# Nanobody design against a DUF4404 domain-containing protein

The target is a DUF4404 domain-containing protein: MNINQNSPAEDILKIIEAIQHKVGELEITEKDKKRIVNQIEGAKIELEDEQPDKKSIAESITKTNEILKEAKTTGETLKDIGVLVAKAAAWLGTTAAKLGWIF

The starting nanobody, numbered sequentially rather than by an antibody scheme: QVQLVESGGGLVQAGGSLRLSCAASGRDFIIIIMAWFRRAPGKEREFVAAINWDGGSTYYTDSVKGRFTISRDHAKNTVSLQMNSLRPEDTAVYYCAALVLDLDSGLLKSSWGQGTRVTVSA

Co-folded model of the target and the binder:
């Protein structure tokens, strides 16, 4: 699925749901899985709004990436998640760079 | 790992132009976003411009709109900032930044260059 900053919220919701599913397959602590699920649920709720707040979604994606980094896991499942997270970042686009959260 | 190296800074008179470049080097990364930030003496680093790597859409802080243009060269993994109609207020160290997907780790990572100095004299 090709994602850019003009993609509809429905496409990003599919990306976010795919991240959630893949996280369940990771060999990380249940605490870290719950922390990520909390971020993803927040992003999913925001994506269902008529005008989703990209700032809030950017915060959720950034935190998810931080939790994964701190978990120090490796493997193909994590790389699959990385591609999905990168697609979400591409959808956030230059809005995320403007806000400085990814940097 | 990705390394960013800026070039093109210097001294220029007000009303003049400069073109900054930033090359990303290394292996096993995909660039998602590249951006320029600047830090004026005594001030905090501020956002200047950004470009989505794949689609090429751009965003600028208000004070540089119409004067600065960010562009990219996919083949060289290079982002540029064309700065026209420069003002003394544009004097700063300019930093290149990138958000990348690190293919070895599977994580999004940010990288910063060392900065290039731009001085605009009255």
């Amino acid at each position: 699925m090709n994602i850019n900053q003009n993609s509809p919220a429905e496409d990003i919701l599919k990306i976010i749901e795919a991240i959630q599913h893949k996280v369940g397959e990771l060999e990380i602590t249940e605490k870290d899985k719950k922390r990520i699920v909390n971020q993803i649920e927040g992003a999913k709720i925001e994506l269902e709004d008529e005008q989703p707040d990209k700032k809030s979604i950017a915060e959720s994606i950034t935190k998810t990436n931080e939790i994964l980094k701190e978990a120090k896991t490796t493997g193909e499942t994590l790389k699959d998640i990385g591609v999905l997270v990168a697609k979400a970042a591409a959808w956030l686009g230059t809005t995320a760079a403007k806000l400085g959260w990814i940097f | 790992q990705v390394q960013l190296v800026e070039s093109g800074g210097g001294l220029v008179q007000a009303g003049g132009s400069l073109r900054l470049s930033c090359a990303a080097s290394g292996r096993d990364f995909i660039i998602i976003i590249m951006a320029w930030f600047r830090r004026a003496p005594g001030k905090e680093r501020e956002f200047v411009a950004a470009i989505n790597w794949d689609g090429g859409s751009t965003y600028y802080t208000d004070s540089v709109k119409g004067r600065f243009t960010i562009s990219r060269d996919h083949a060289k993994n290079t982002v540029s900032l064309q700065m026209n109609s420069l003002r003394p207020e544009d004097t700063a160290v300019y930093y290149c930044a990138a958000l990348v997907l690190d293919l070895d780790s599977g994580l999004l990572k940010s990288s910063w260059g060392q900065g290039t100095r731009v001085t605009v004299s009255a």

Nothing here is measured in a lab: a prediction model supplies the structures, and its view of the interface decides each outcome.

## 1. I51T and Y59G

With I51T and Y59G in CDR2, predicted binding is much stronger than for the starting nanobody. Binder Tyr59 rests against target Lys98, whereas glycine only grazes target Thr94. Binder position 51 skims Thr94 before and after. Removing the ring may let the nanobody settle differently, but this pair cannot show which swap matters. Both are kept, and the variant becomes the working design.

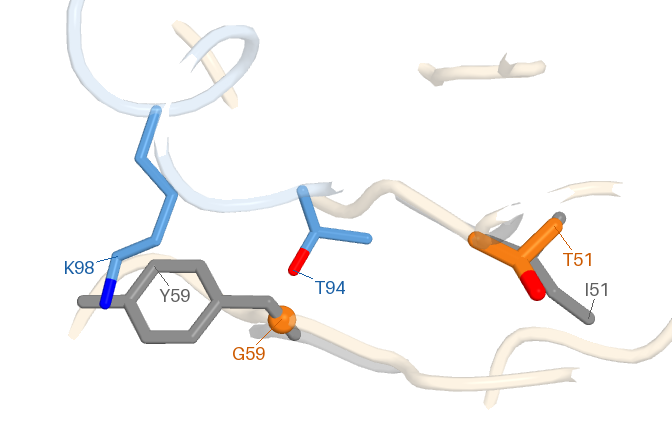
Y59G and I51T near target Thr94 and Lys98, with old side chains in gray, new ones in orange and target residues in blue. In every panel, a dashed line is a polar contact in that particular model; the text follows the consensus of the predictions, so the two can differ.

## 2. G106E and L107D

The CDR3 swaps G106E and L107D are heavily disfavored by the calculation. In the working design, Gly106 sits at the fringe of target Leu78, Lys79 and Gly82, while Leu107 lies against target Leu68 and Lys69. The variant cannot be placed reliably, so its contacts are unknown. Acids near lysines look attractive, but losing a hydrophobic contact or glycine's flexibility may cost more. Neither swap is kept.

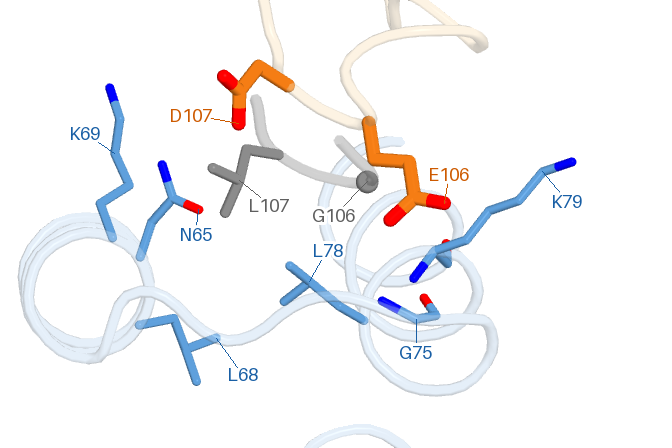
G106E and L107D with target Leu68, Lys69, Leu78 and Lys79.

## 3. L107E and L108Y

Combining L107E with L108Y makes the modelled interaction much weaker. Binder Leu107 normally covers target Leu68 and Lys69. Its neighbor Leu108 touches target Val85, Ala86 and Trp101 and hydrogen bonds through its backbone to target Asn65. No trustworthy pose emerges for the variant. Making both leucines more polar plausibly spoils a hydrophobic patch, and the working design retains them.

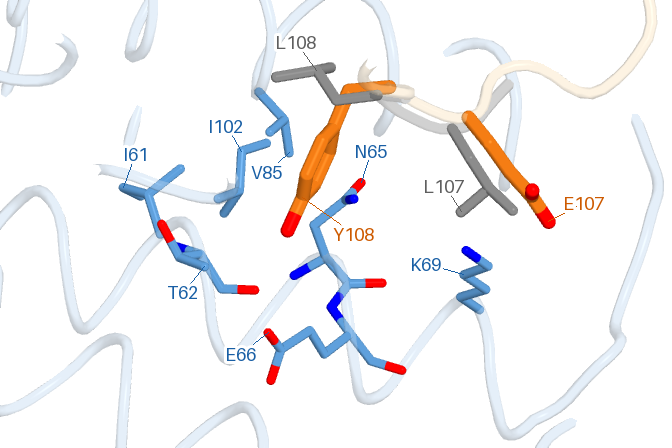
L108Y and L107E laid onto the earlier design's pose, near target Asn65, Lys69 and Val85.

## 4. L99I and L107D

A variant carrying L99I and L107D is expected to be a far weaker binder and is dropped. Binder Leu99 contacts target Trp101 and Ile102 beforehand, but the new complex is too uncertain to read. All three variants with an acid at binder position 107 now share this result, suggesting that the site by target Leu68 prefers a nonpolar group. Each includes a second swap, however, so the acid is never isolated.

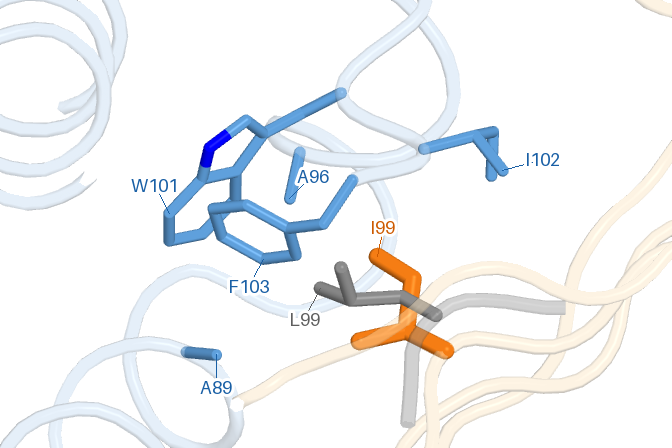
L99I beside target Trp101, Ile102 and Phe103.

## 5. N52F

N52F alone sharply weakens predicted binding. Binder Asn52 hydrogen bonds to the backbone of target Ala90 and Thr94 and sits against Gly93. Phenylalanine reaches target Ala89, Ala90 and Gly93, but its ring cannot make those bonds. Its bulk also seems to displace neighbors: binder Ile32 loses target Ala89 and Ala90, and binder Ile33 loses target Gly93. Asn52 stays.

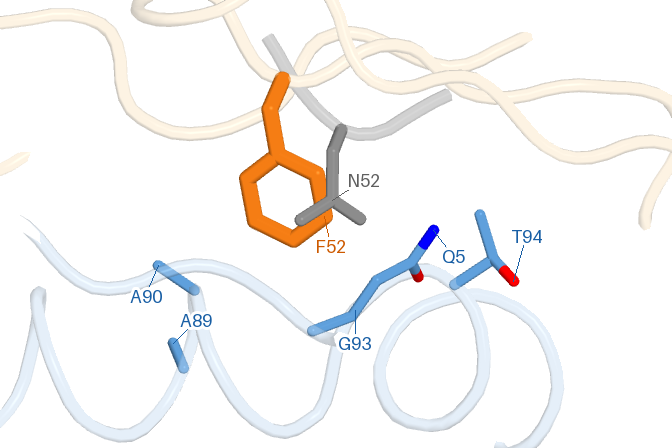
N52F with target Ala89, Ala90, Gly93 and Thr94.

## 6. L108Y

On its own, L108Y is disfavored by the calculation and is not carried forward. The tyrosine keeps the backbone hydrogen bond to target Asn65 and the contact with Val85. It trades target Ala86 and Trp101 for packing against Ile61 and Asn65 and hydrogen bonds to Thr62.

Elsewhere, binder Leu99 loses target Ile102, while binder Ile33 gains target Phe103. Binder Tyr60 and Asp62 engage target Lys98 through a backbone hydrogen bond and a salt bridge, respectively. Leucine's fit in its nonpolar site is apparently worth more than these additions.

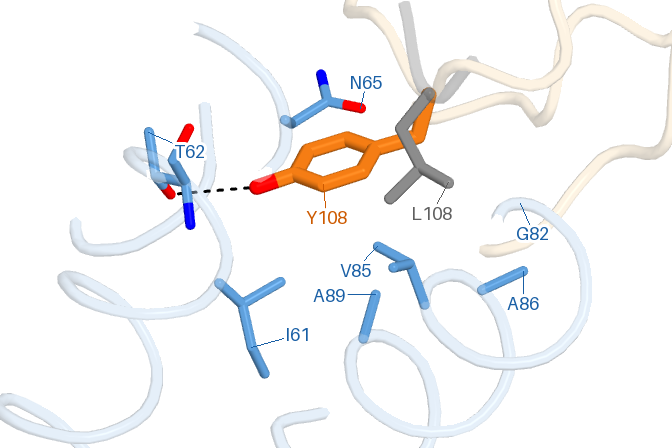
L108Y among target Ile61, Thr62, Asn65, Val85 and Ala86.

## 7. L99M and L107V

Predicted binding is essentially unchanged by L99M with L107V. Binder Met99 holds on to target Trp101 and exchanges Ile102 for Phe103. Binder Val107 meets target Leu68 and Lys69 just as leucine does. Both positions seem to allow some change of shape with these nonpolar replacements. With no gain, the working design keeps its leucines.

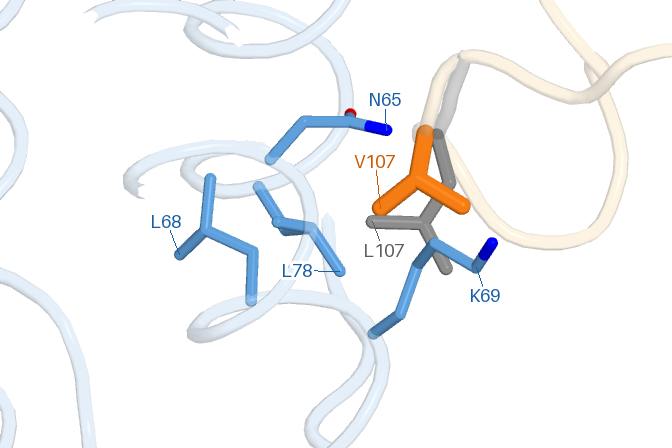
L107V next to target Leu68 and Lys69.

## 8. S110A

The calculation is indifferent to S110A in CDR3. Binder Ser110 hydrogen bonds to the backbone of target Ile102 and touches Phe103, and alanine preserves only the latter contact. That bond probably contributes little overall, as can happen when water is an equally good partner. Serine remains in place.

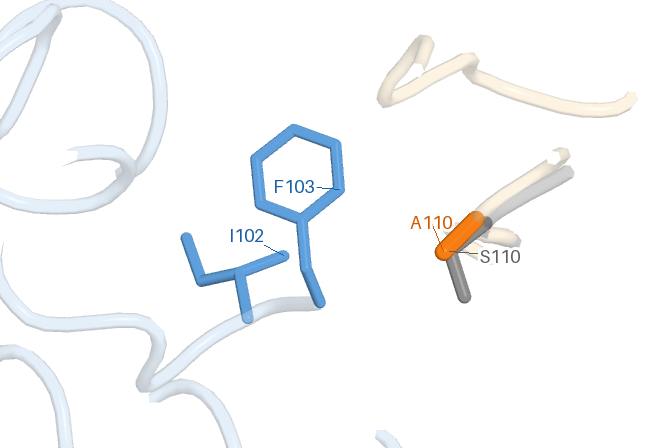
S110A alongside target Ile102 and Phe103.

## 9. G59Y and L99N

When G59Y is paired with L99N, the modelled interaction gets much weaker. The restored binder Tyr59 leans on target Thr94, which glycine hardly reaches. Binder Asn99 touches target Phe103 in place of leucine's partners, Trp101 and Ile102. The cost could come from the returning ring, from a polar amide among hydrophobic residues, or from both. The pair is discarded.

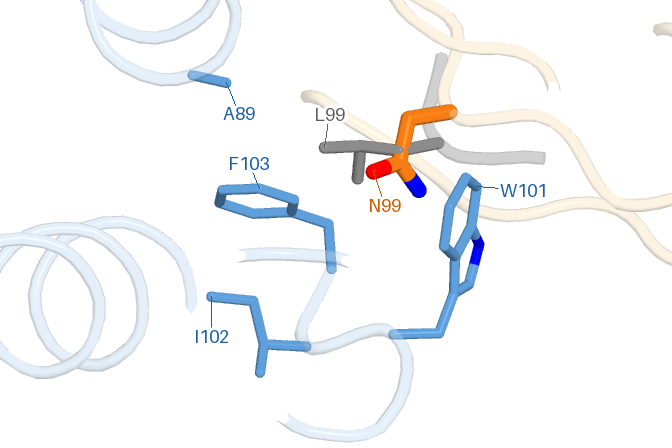
L99N near target Trp101, Ile102 and Phe103.

## 10. L101G

The CDR3 swap L101G is expected to give a weaker binder. Binder Leu101 lies across Gly82, Val83 and Ala86 of a target helix, while glycine makes no lasting contact. Small helix residues leave a shallow hollow that leucine probably fills well. Binder Leu108 picks up target Ala89, evidently without making up the difference, so Leu101 is retained.

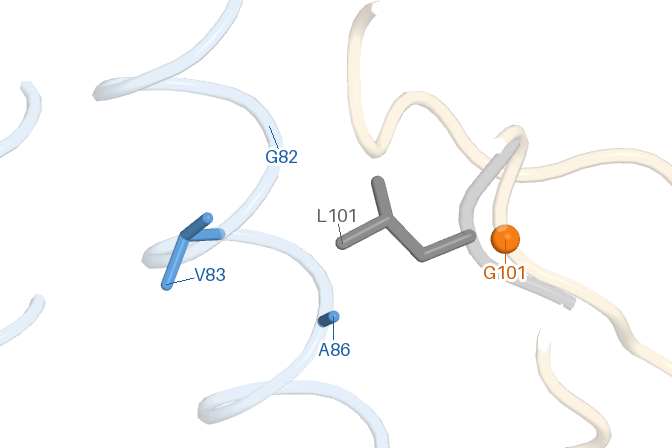
L101G opposite target Gly82, Val83 and Ala86.

## 11. I32L

In CDR1, I32L weakens predicted binding. Binder Ile32 spans target Ala86, Ala89 and Ala90, but leucine reaches only Ala86, although binder Ile33 gains target Phe103. The two side chains are isomers, so shape is the likely explanation: isoleucine branches closer to the backbone and may sit better on this flat alanine patch. The swap is set aside.

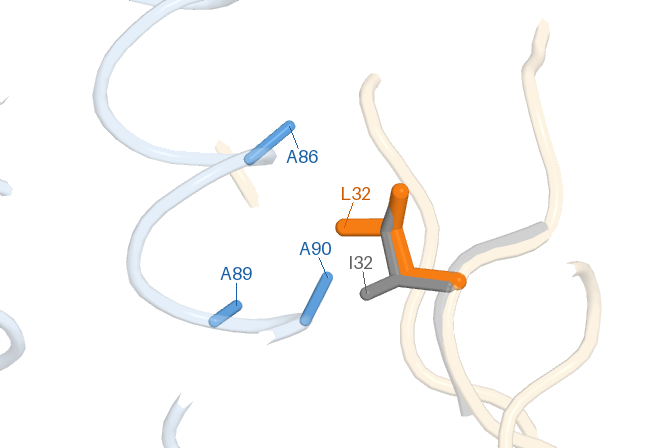
I32L facing target Ala86, Ala89 and Ala90.

## 12. N52W and D104N

N52W together with D104N is strongly disfavored by the calculation. Binder Trp52 contacts target Ala90, Gly93 and Thr94 without asparagine's hydrogen bonds to the backbone. Binder Ile32 again loses target Ala89 and Ala90, and binder Ile33 loses Gly93. Binder position 104 merely brushes target Lys79 in either form. The resemblance to N52F points toward the large ring as the main cause, though D104N is not tested separately. Neither is adopted.

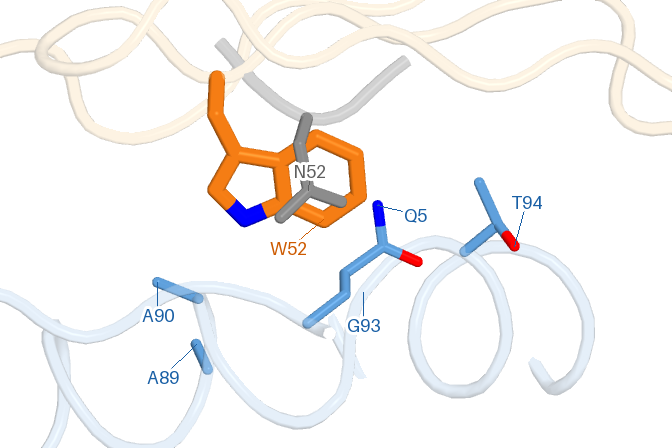
N52W with target Ala90, Gly93 and Thr94.

## 13. I32W

With I32W, the nanobody is expected to be a much weaker binder. Tryptophan touches target Ala86 and Ala90 but misses Ala89, and binder Leu101 loses its own contact with Ala86. Binder Ile33 gains target Phe103, and binder Tyr60 adds a backbone hydrogen bond to target Lys98. The indole may simply crowd a helix face that CDR1 and CDR3 have to share. Ile32 stays.

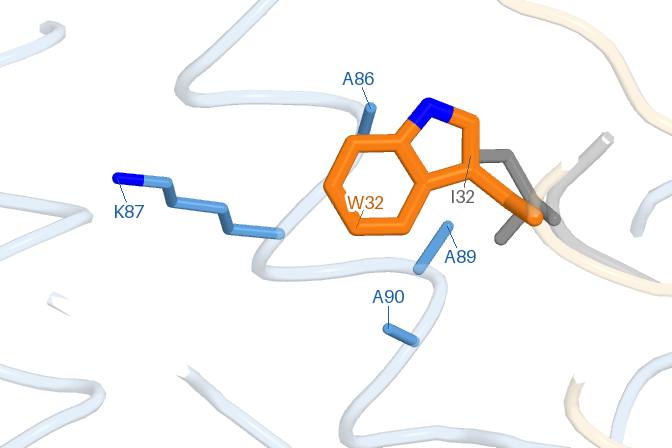
I32W beside target Ala86, Lys87, Ala89 and Ala90.

## 14. T51I and S57T

T51I plus S57T leaves the modelled interaction about where it is, and the working design does not change. Binder Ile51 has no steady contact, where threonine grazes target Thr94. Binder position 57 stays at the edge of target Gln5 and Thr94. Since undoing I51T costs nothing evident here, Y59G probably accounts for the gain in the first variant, provided S57T is not masking a loss.

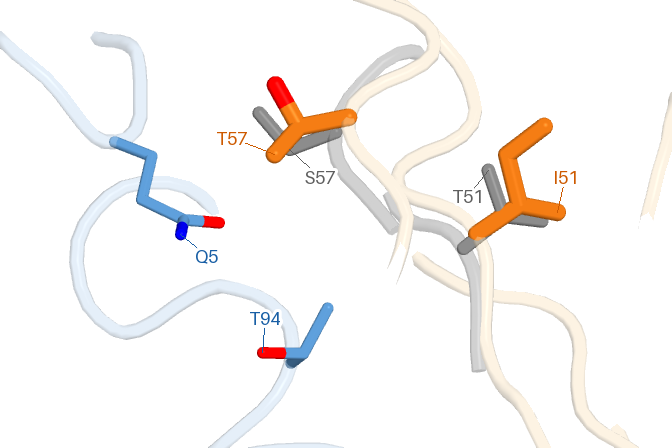
S57T and T51I near target Gln5 and Thr94.

## 15. L99V and L108F

Predicted binding falls steeply with L99V and L108F. In the working design, Leu99 meets target Trp101 and Ile102, and Leu108 meets target Val85, Ala86 and Trp101. The variant has no dependable pose, so contacts cannot explain the result. Valine may be too short, or a ring may suit position 108 poorly, as L108Y also suggests. Hydrophobicity alone seems insufficient, and both leucines are kept.

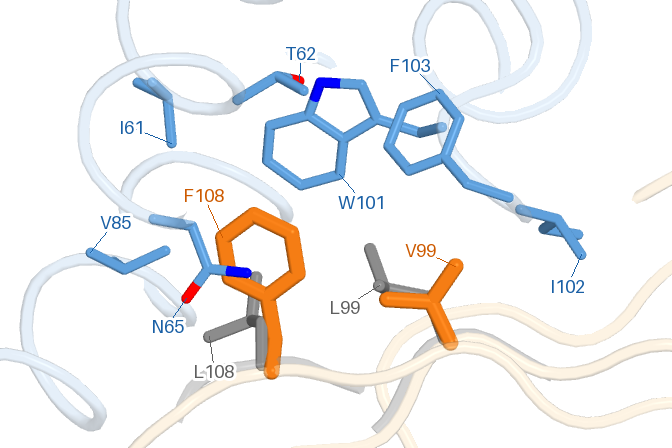
L108F and L99V with target Asn65, Val85, Trp101 and Ile102.

## 16. I33S

The modelled interaction gets weaker with I33S in CDR1. Binder Ile33 rests on target Gly93, while serine finds no consistent partner. Glycine leaves the target's backbone exposed, and a substantial nonpolar side chain can presumably cover it better than a short polar one. The working design keeps isoleucine.

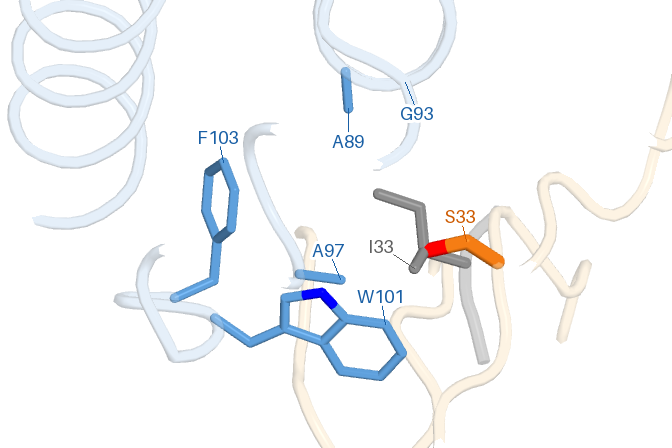
I33S near target Gly93, Trp101 and Phe103.

## 17. I32R and N52T

The pair I32R and N52T is disfavored by a wide margin in the calculation. Binder Arg32 retains only Ala86 of the target's alanine patch. Binder Thr52 touches target Gly93 but lacks the hydrogen bonds to the Ala90 and Thr94 backbone, and binder Ile33 loses Gly93. A long charged chain likely suits the patch poorly, and threonine may lack asparagine's reach. Their shares cannot be separated, and both swaps are dropped.

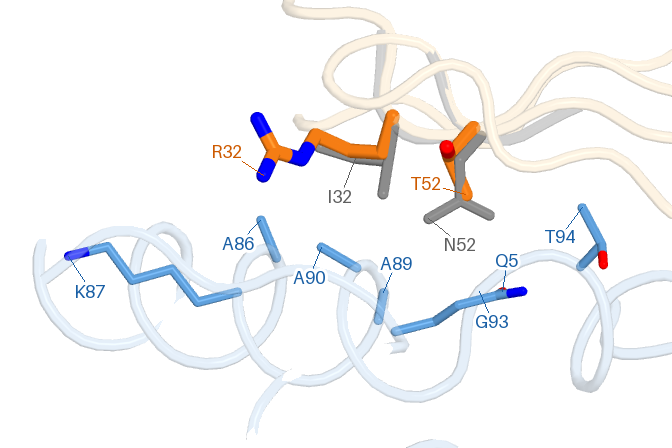
N52T and I32R with target Ala86, Ala89, Ala90, Gly93 and Thr94.

## 18. A50N

A50N in CDR2 makes predicted binding stronger. Binder Ala50 simply touches target Thr94. Asparagine keeps that contact, adds a hydrogen bond to Thr94 and extends to target Ala97, so a modest polar side chain appears to suit this spot.

The surroundings shift too, which may contribute. The binder's Ala35 and its own Ala97 gain target Trp101, and binder Phe47 gains target Thr94. Binder Leu99 loses target Ile102, and binder Trp112 loses target Phe103. The swap joins the working design.

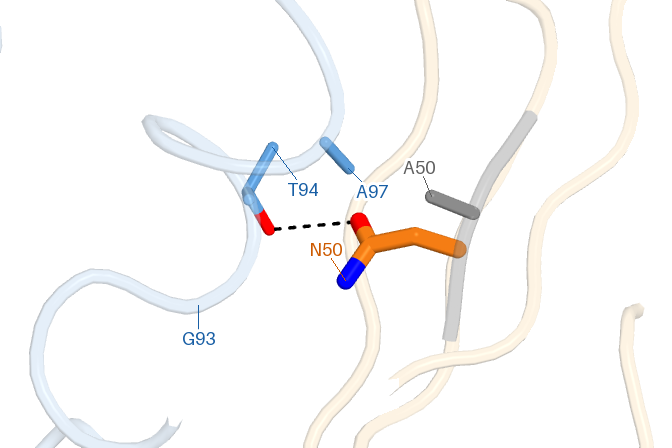
A50N next to target Gly93, Thr94 and Ala97.

## The final design and what this target wants

The best design overall is variant 18, which carries A50N, I51T and Y59G. It has a confidently modelled interface and is expected to be a much stronger binder than the starting nanobody.

Its sequence is: QVQLVESGGGLVQAGGSLRLSCAASGRDFIIIIMAWFRRAPGKEREFVANTNWDGGSTGYTDSVKGRFTISRDHAKNTVSLQMNSLRPEDTAVYYCAALVLDLDSGLLKSSWGQGTRVTVSA

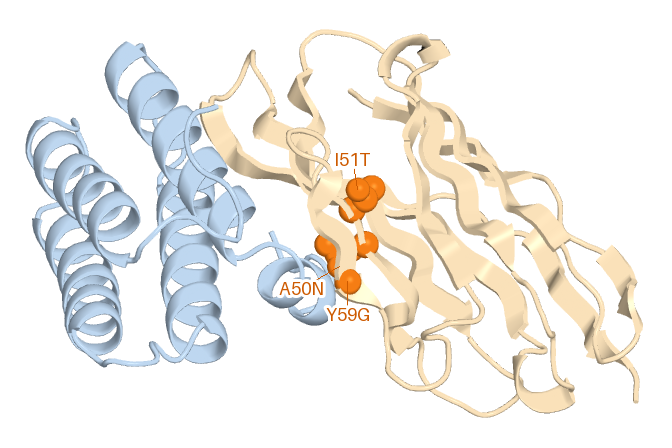
The whole final complex, with the target in pale blue, the binder in pale orange and the side chains that differ from the start as orange spheres.

The predictions favor medium-sized aliphatic side chains against the target's helices. Binder Ile32 covers target Ala86, Ala89 and Ala90, binder Leu101 covers target Gly82, Val83 and Ala86, and binder Leu108 meets target Val85, Ala86 and Phe103 while its backbone bonds to Asn65. Leucine at binder position 107 suits target Leu68 and Lys69, with valine apparently tolerated.

The target's loops also receive mostly nonpolar cover. Binder Ile33 lies on target Gly93 and joins binder Ala35, Phe37, Ala97, Leu99, Ser110 and Trp112 around target Trp101. Methionine seems acceptable at binder position 99, as does alanine at 110.

In CDR2, the predictions favor compact hydrogen-bonding side chains: Asn50 for target Thr94 and Asn52 for the backbone of target Ala90. Glycine is probably preferable to tyrosine at binder position 59, while positions 51 and 57 appear to matter little.

The calculations argue against aromatic rings at binder positions 32, 52 and 108, against leucine at 32, and against trimming Ile33 or Leu101. Acids at 107 and asparagine at 99 also look risky, although that evidence comes only from paired swaps.